User: Which surface of this bacterial glutaredoxin family protein does my nanobody cover?

Target: MSNQNRLIVYYREGCHLCEQMVASLHQEQVKHQASVQFEIEIIDIDDDPELVQKYDVDVPVVMYQNEVIFYHFFDAEEFKNTLRYFQHKTPLKKMK

Starting nanobody: QVQLVESGGGVVQPGRSLRLSCAASGSTSRIRTMGWYRQAPGKQRELVASIIIRDGRTNYADSVKGRFTISRDNSKNTMYLQMNSLKPEDTAVYYCYAYVRISGSTIPGALEMYWGQGTQVTVSS

Modelled complex:
């Protein structure tokens, strides 16, 4: 239905912080896979001139539901809040 | 809300040093990341340095690595940029920024960005 537990990472090849961010998120994904599922979508900004314009100096940026949740640095303490939200959220969806 | 005020800019000769300060006020306990951008005339803004508040990890643009150091004094809510071995290419308006946790957001970890008004640094012989 929807990708409620989907993180978007704006990323660039050769960016050390980007590599660290992606690695940290993948480690969390594997570590917690028995209790929570989430997806990581990686977008290489160099594939789209509009993304370069927007994020060239800002990568990596991690987005959740159009909000920035990490900028440059992964923060494991803050991510615990994100994981709890994924595990316990029961958003009210309008069923049709 | 967070307000950011830069100071320490000026005119210096190549090879000299300057120290910029960024004083933060308001809801400073929600600040998560701070840093510096710069913008030279006719150019897009450029990242200079960033620092995460929780543990002090830093990031620098390649053009300033080894010459510039970002640091923060938590007791004063002040961030610094020590700029050594200044070059004419470092001439720009320097802006501090902060990513600040949004109060009351339903999205865990949501951040919004705040900017200072900028301070001019001019490096000329």
């Amino acid at each position: 239905m929807s990708n409620q537990n989907r993180l978007i990472v704006y990323y660039r090849e050769g960016c050390h912080l980007c590599e660290q961010m992606v690695a940290s998120l993948h480690q969390e994904q594997v570590k917690h896979q028995a209790s929570v599922q989430f997806e990581i979508e990686i977008i290489d900004i160099d594939d789209d001139p509009e993304l370069v314009q927007k994020y060239d100096v800002d990568v990596p940026v991690v987005m959740y539901q159009n909000e920035v949740i990490f900028y440059h640095f992964f923060d494991a303490e803050e991510f615990k809040n994100t994981l709890r939200y994924f595990q316990h959220k029961t958003p009210l969806k309008k069923m049709k | 809300q967070v307000q950011l005020v830069e100071s320490g800019g000026g005119v210096v000769q190549p090879g000299r040093s300057l120290r910029l300060s960024c004083a933060a006020s308001g809801s400073t306990s929600r600040i998560r990341t701070m840093g510096w951008y710069r913008q030279a005339p006719g150019k897009q803004r450029e990242l200079v340095a960033s620092i995460i508040i929780r543990d002090g990890r830093t990031n620098y643009a390649d053009s300033v690595k080894g010459r510039f150091t970002i640091s923060r004094d938590n007791s004063k809510n002040t961030m610094y940029l020590q700029m050594n071995s200044l070059k004419p290419e470092d001439t720009a308006v320097y802006y501090c920024y902060a990513y600040v946790r949004i109060s009351g957001s339903t999205i865990p970890g949501a951040l919004e960005m705040y900017w200072g008004q900028g301070t001019q640094v001019t490096v000329s012989s």

Advisor: It covers the target's strand from Glu67 to Tyr71, the loop from His72 to Asp75, and neighbouring helices. All structures and binding outcomes here are computed, not measured.

User: Does mutating the binder with Ile102Leu and Ala110Gly sacrifice binding strength?

Advisor: Yes, predicted strength falls sharply against the reference, the best design so far. Ala110 rests against target Glu67, which Ile102 only grazes. The variant has no reliable pose; glycine may loosen the binder's CDR3 loop.

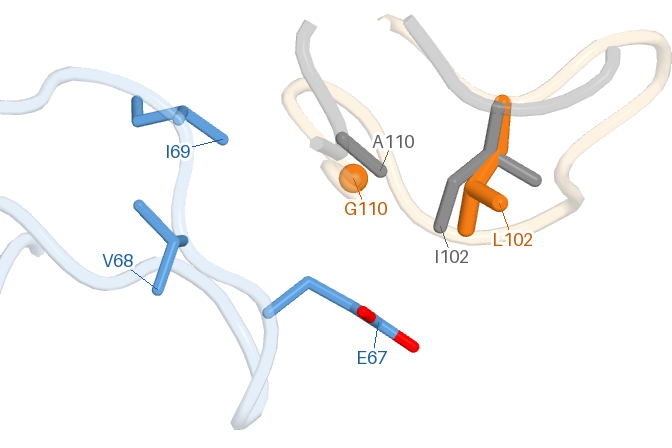
Ala110Gly and Ile102Leu overlaid on the reference pose near target Glu67, Val68 and Ile69, with old side chains gray, new ones orange and target residues blue. Dashes in these pictures mark polar contacts in a single prediction; the text counts only contacts that most of the models share.

User: Could Thr33Glu with Leu111Trp boost binding?

Advisor: No, predicted binding drops steeply. Thr33 meets target Phe73, while Leu111 pairs backbones with target Val68 and touches Ile69. The variant cannot be placed confidently; added charge or bulk could be responsible.

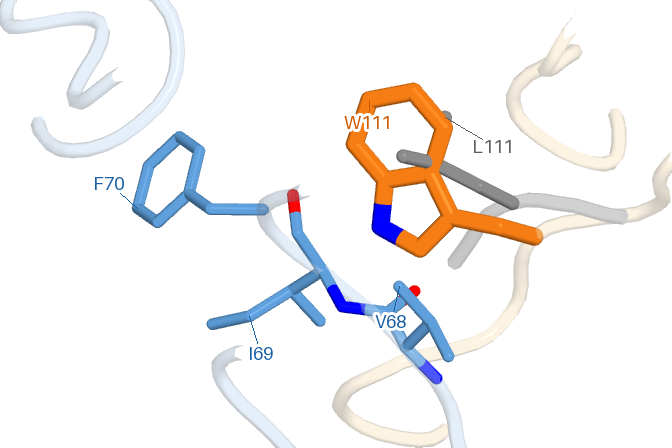
Leu111Trp overlaid on the reference pose beside target Val68, Ile69 and Phe70.

User: Do Arg32Lys and Ala110Val make a weaker binder?

Advisor: Yes, much weaker in the prediction. Arg32 forms a salt bridge with target Glu78, and Ala110 sits against target Glu67. Branched valine may crowd the strand, but no dependable pose confirms that.

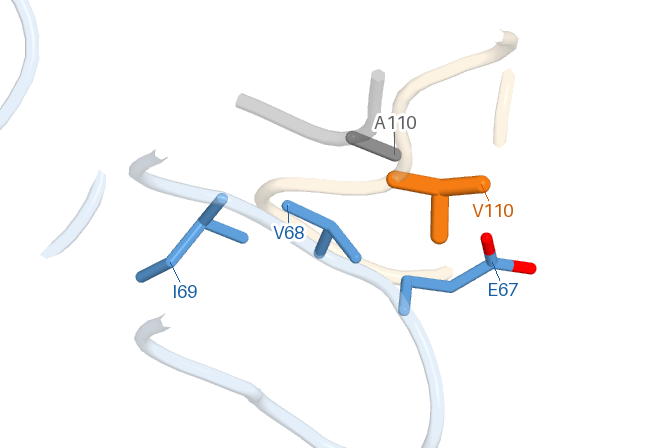
Ala110Val overlaid on the reference pose near target Glu67, Val68 and Ile69.

User: Would Ile51Asn with Arg57Lys bind weaker or stronger?

Advisor: Far weaker, as modelled. In CDR2, Ile51 skims target Phe73, while Arg57 lies against it and hydrogen-bonds to the target's Phe74 backbone. Lysine may not reproduce both interactions, though the new pose is uncertain.

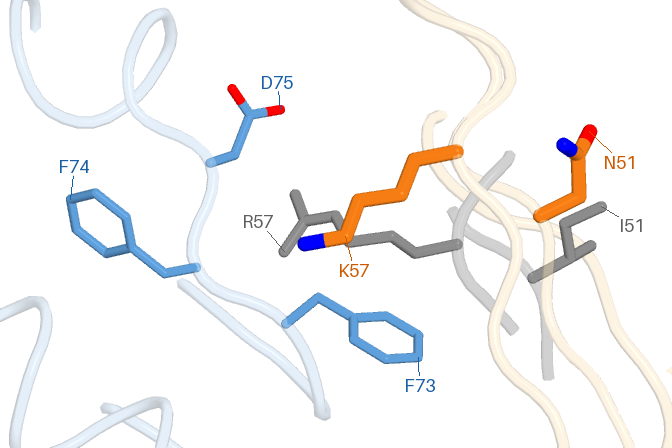
Arg57Lys and Ile51Asn near target Phe73, Phe74 and Asp75.

User: Any benefit from Tyr99Glu with Leu111Asn?

Advisor: None; they are a large predicted liability. Tyr99 and Leu111 together cover target Val68, Ile69 and Tyr71. No convincing pose emerges, perhaps because the polar replacements suit this hydrophobic strand poorly.

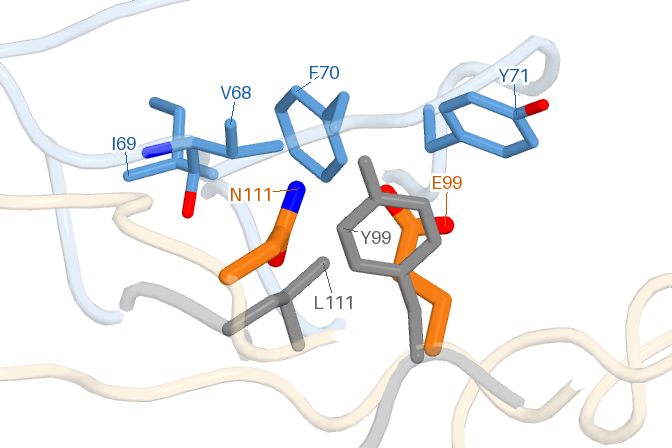
Leu111Asn and Tyr99Glu overlaid on the reference pose along target Val68 to Tyr71.

User: Evaluate Tyr99Asn with Ile107Leu.

Advisor: This variant is predicted to underperform badly. It removes the ring against target Tyr71 and reshapes the side chain meeting target Tyr64, Gln65 and Glu67. Its own contacts are unresolved.

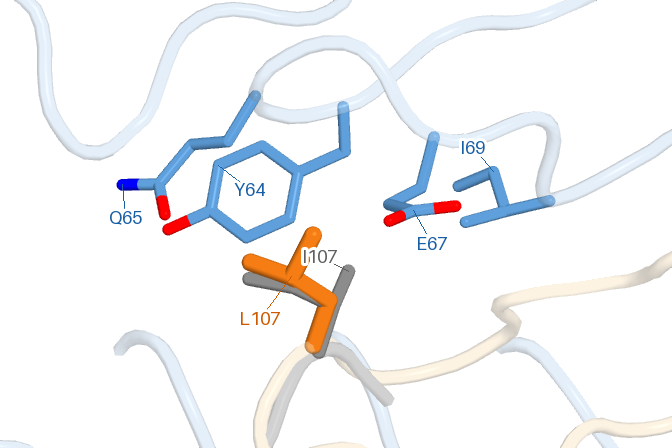
Ile107Leu overlaid on the reference pose near target Tyr64, Gln65 and Glu67.

User: Does Ile52Tyr with Thr106Ile sacrifice strength?

Advisor: No, predicted strength improves greatly, and both mutations enter the reference. Binder Tyr52 keeps isoleucine's contacts with target Phe73 and Asp75 and adds a hydrogen bond to Asp75. Binder position 106 only brushes target Tyr85 either way. Tyrosine's ring and hydroxyl plausibly suit this aromatic, acidic patch, although neither mutation is tested alone.

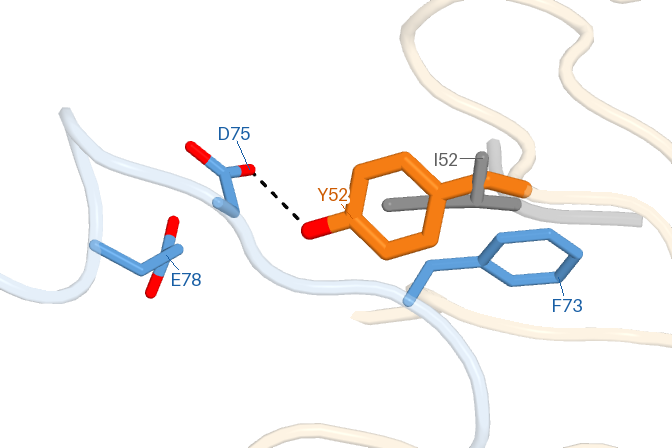
Ile52Tyr beside target Phe73, Asp75 and Glu78.

User: Could Ser105Arg with Met113Ala boost binding?

Advisor: Yes, predicted binding improves, and both are carried forward. Neither original residue holds a steady contact. Arg105 now forms a salt bridge with target Glu67, while Ala113 grazes target Tyr71. Binder Arg45 also gains a bridge to target Asp56, so charge pairing may explain the improvement.

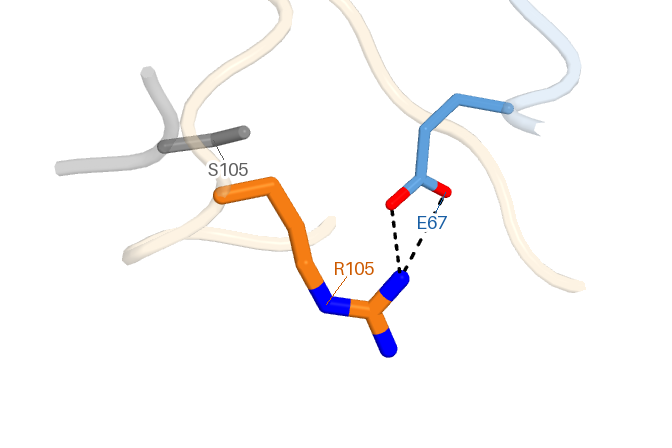
Ser105Arg beside target Glu67.

User: Do Tyr99Asp and Ile107Leu weaken this reference?

Advisor: Yes, the modelled binder is far weaker. Reference Tyr99 touches target Tyr71 and hydrogen-bonds to Asp58 and His72, while binder Ile107 now also reaches target Tyr85. Aspartate might repel target Asp58, but there is no trustworthy pose.

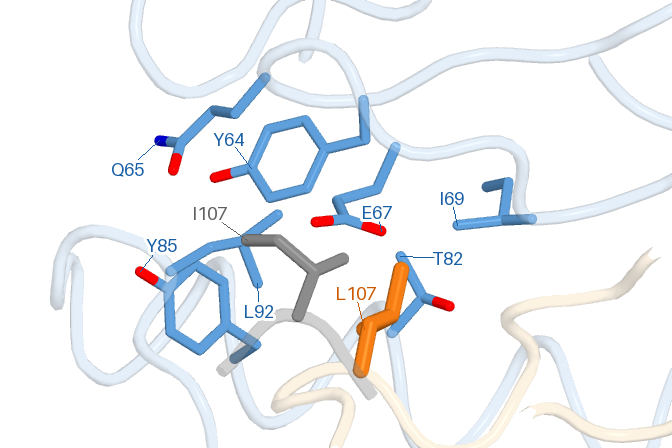
Ile107Leu among target Tyr64, Gln65, Glu67 and Tyr85.

User: Would Thr33Val with Tyr99Leu bind weaker or stronger?

Advisor: Much weaker, by prediction. Val33 retains the contact with target Phe73. Leu99 still meets target Tyr71 but loses the hydrogen bonds to Asp58 and His72, suggesting that hydrophobic contact alone is insufficient here.

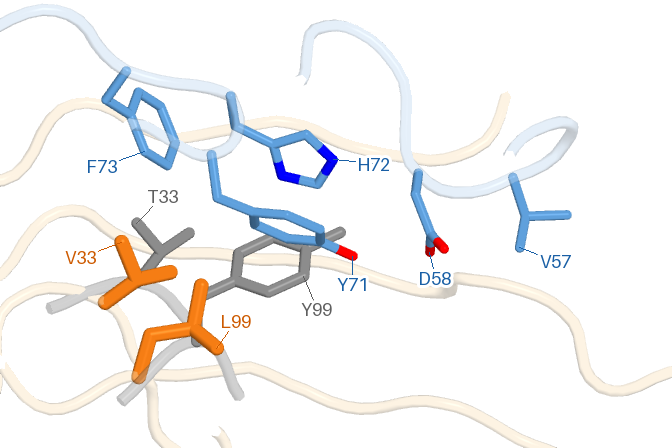
Tyr99Leu and Thr33Val near target Asp58, Tyr71, His72 and Phe73.

User: Any benefit from Ile51Arg with Tyr97His?

Advisor: None; a large loss is predicted. Binder position 51 still only skims target Phe73. Tyr97 lies against target His72 and hydrogen-bonds to it, whereas His97 makes no lasting contact, possibly because it is too short.

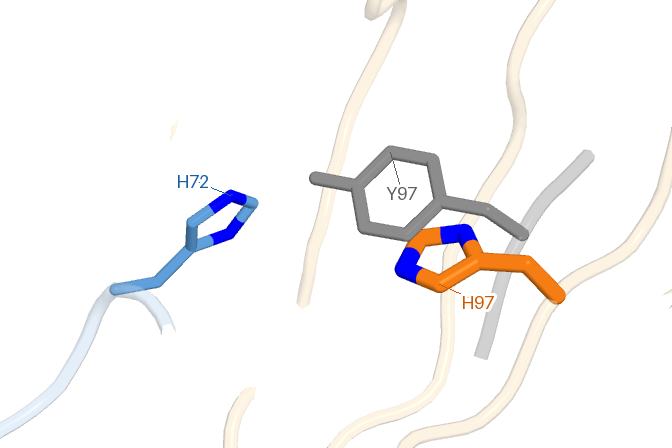
Tyr97His beside target His72.

User: Evaluate Arg32Tyr with Thr33Met.

Advisor: It is expected to fall far below the reference. In CDR1, Tyr32 trades the salt bridge with target Glu78 for a hydrogen bond to the Phe73 backbone, and binder Met33 adds contact with target His72. Binder Arg105 also loses its bridge, so lost charge pairs may outweigh the additions.

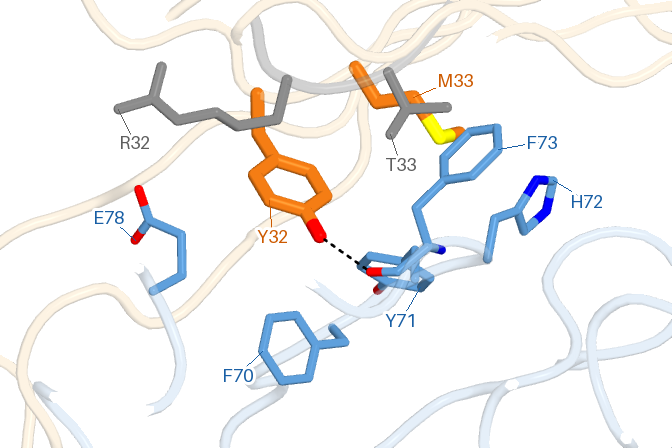
Thr33Met and Arg32Tyr near target His72, Phe73 and Glu78.

User: Does Ile51Tyr with Arg57Leu sacrifice strength?

Advisor: Yes, predicted strength declines. Tyr51 remains at the edge of target Phe73. Leu57 keeps arginine's contact with that ring, but its side chain cannot hydrogen-bond to the target's Phe74 backbone, a plausible cost.

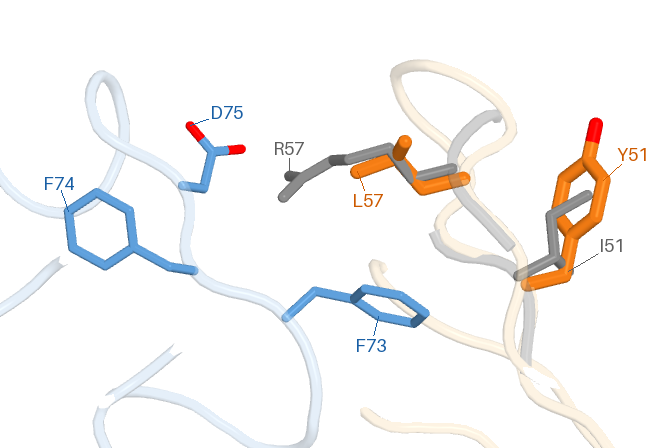
Arg57Leu and Ile51Tyr near target Phe73, Phe74 and Asp75.

User: Could Ile107Leu with Ala110Thr boost binding?

Advisor: No, computed binding falls sharply. Leu107 gains a backbone hydrogen bond with target Tyr85 but leaves Tyr64, Gln65 and Glu67. Thr110 stays on target Glu67 and bonds to the Val68 backbone. The new bonds apparently fail to offset the lost packing.

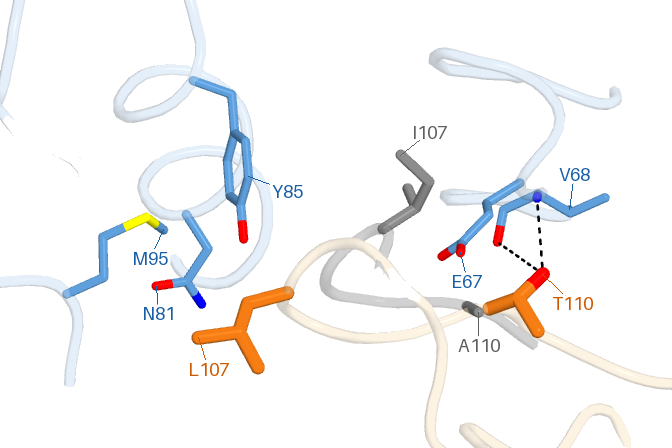
Ile107Leu and Ala110Thr near target Glu67, Val68 and Tyr85, with the reference overlaid on the new pose.

User: Do Ile106Phe and Pro108Leu make a weaker binder?

Advisor: Yes, far weaker as modelled. Phe106 reaches target Tyr64 as well as Tyr85, but Leu108 largely gives up proline's contacts with target Asn81 and Tyr85. Proline's rigidity may hold CDR3 against this helix.

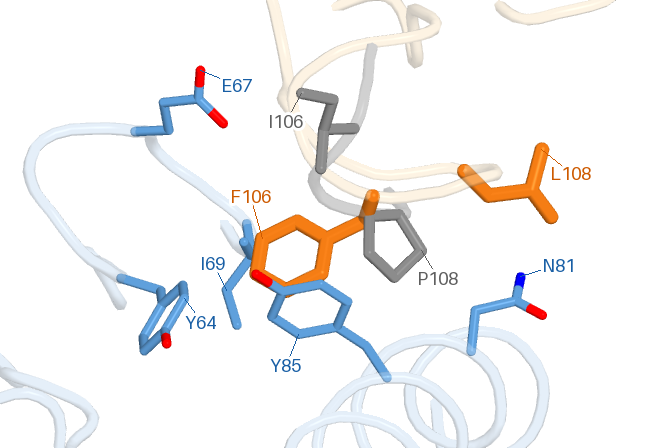
Pro108Leu and Ile106Phe near target Tyr64, Asn81 and Tyr85, with the reference overlaid on the new pose.

User: Would Thr58Met with Gly109Leu bind weaker or stronger?

Advisor: Much weaker, predictions suggest. Binder position 58 stays marginal to target Phe73. Gly109 grazes target Val68 and Ile69, whereas leucine presses against Ile69 and Glu78. Binder Ile107 and Pro108 lose contact with target Glu67 and Asn81 respectively, so the bulk may displace the loop.

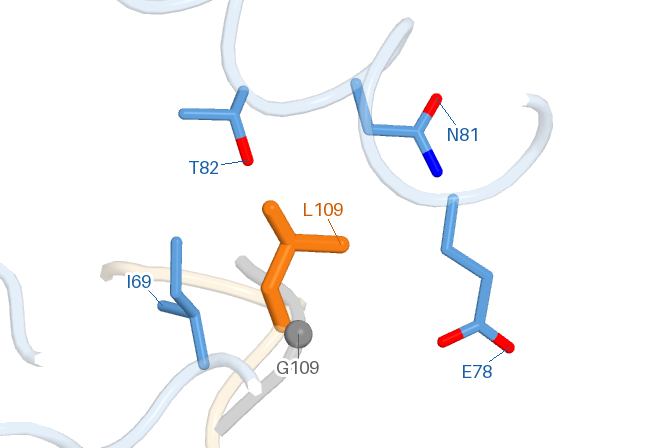
Gly109Leu among target Ile69, Glu78, Asn81 and Thr82.

User: Any benefit from Thr58Leu with Leu111Gln?

Advisor: No predicted benefit or harm, so the reference stays. Leu58, like threonine, hardly reaches target Phe73. Gln111 keeps the backbone pairing with target Val68 and contact with Tyr71. It loses packing against target Ile69 and Phe70, but a hydrogen bond to the Ile69 backbone may compensate.

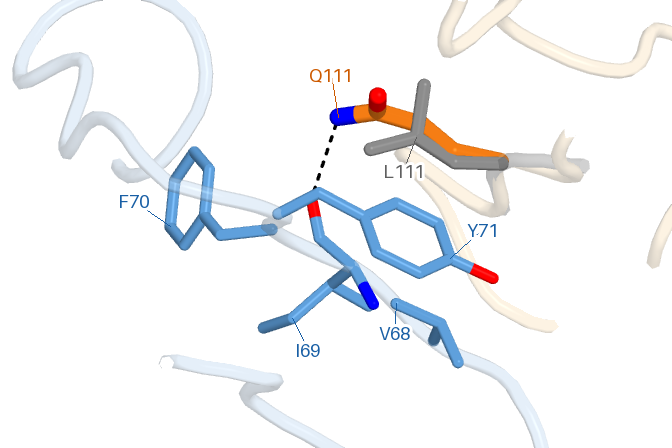
Leu111Gln along target Val68 to Tyr71.

User: Evaluate Arg57Ile with Tyr99Asp.

Advisor: It is predicted to trail the reference by far. Ile57 still meets target Phe73 but loses the Phe74 backbone bond. Asp99 scarcely reaches target Tyr71 and abandons Asp58 and His72. Either loss could matter.

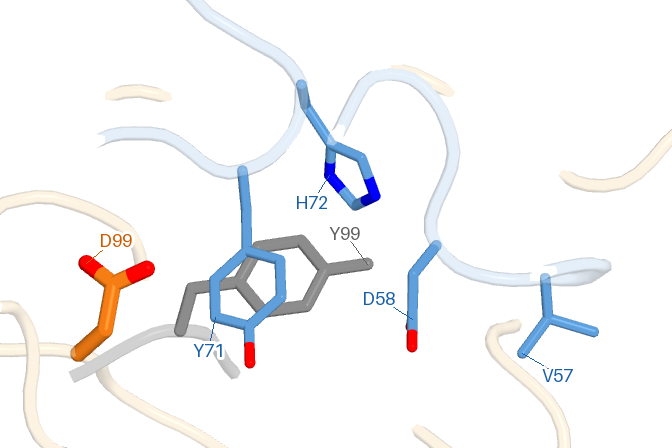
Tyr99Asp near target Asp58, Tyr71 and His72.

User: Does Arg105Leu with Ile107Tyr sacrifice strength?

Advisor: Yes, predicted binding weakens. Leu105 cannot form the salt bridge with target Glu67. Tyr107 keeps target Tyr64 and Tyr85 but exchanges Gln65 and Glu67 for Asn81, Thr82 and Pro91. Releasing target Glu67 at both positions may explain the decline.

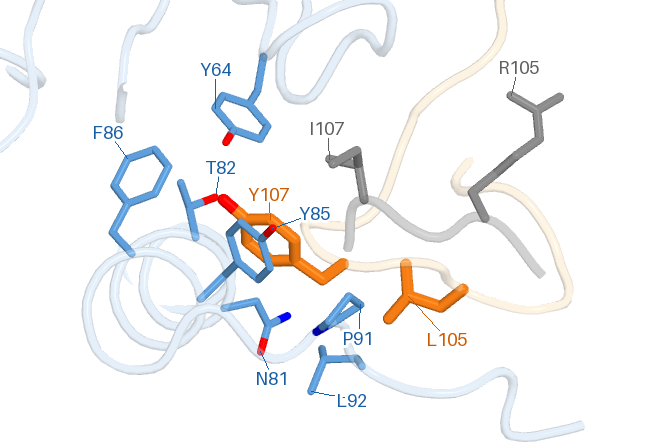
Ile107Tyr and Arg105Leu near target Tyr64, Asn81, Tyr85 and Pro91.

User: Which design is best overall?

Advisor: The one carrying Ile52Tyr, Ser105Arg, Thr106Ile and Met113Ala, which has a confident modelled interface and is predicted to bind far better than the start.

Final nanobody: QVQLVESGGGVVQPGRSLRLSCAASGSTSRIRTMGWYRQAPGKQRELVASIYIRDGRTNYADSVKGRFTISRDNSKNTMYLQMNSLKPEDTAVYYCYAYVRISGRIIPGALEAYWGQGTQVTVSS

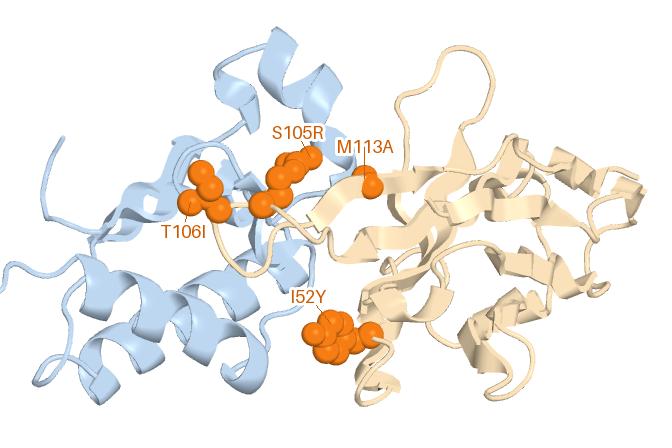
The final complex, with the target pale blue, the binder pale orange and the mutated side chains as orange spheres.

User: What does this target want from a binder?

Advisor: The predictions favor tyrosines that both pack and hydrogen-bond: binder Tyr52 at target Phe73 and Asp75, Tyr97 at target His72, and Tyr99 at target Asp58, Tyr71 and His72. Around them, binder arginines 32, 45, 54, 101 and 105 pair with target acids, while binder Arg57 bonds to the target's Phe74 backbone.

In CDR3, they favor Ile107, Pro108 and small residues at 109 and 110. Binder position 111 pairs backbones with target Val68, and either leucine or glutamine appears to serve.

They argue against shortening the binder's tyrosines at 97 and 99, replacing its contacting arginines, or reshaping positions 107 to 110, even with a conservative leucine at 107. Because the mutations come in pairs, each single-position preference remains an inference.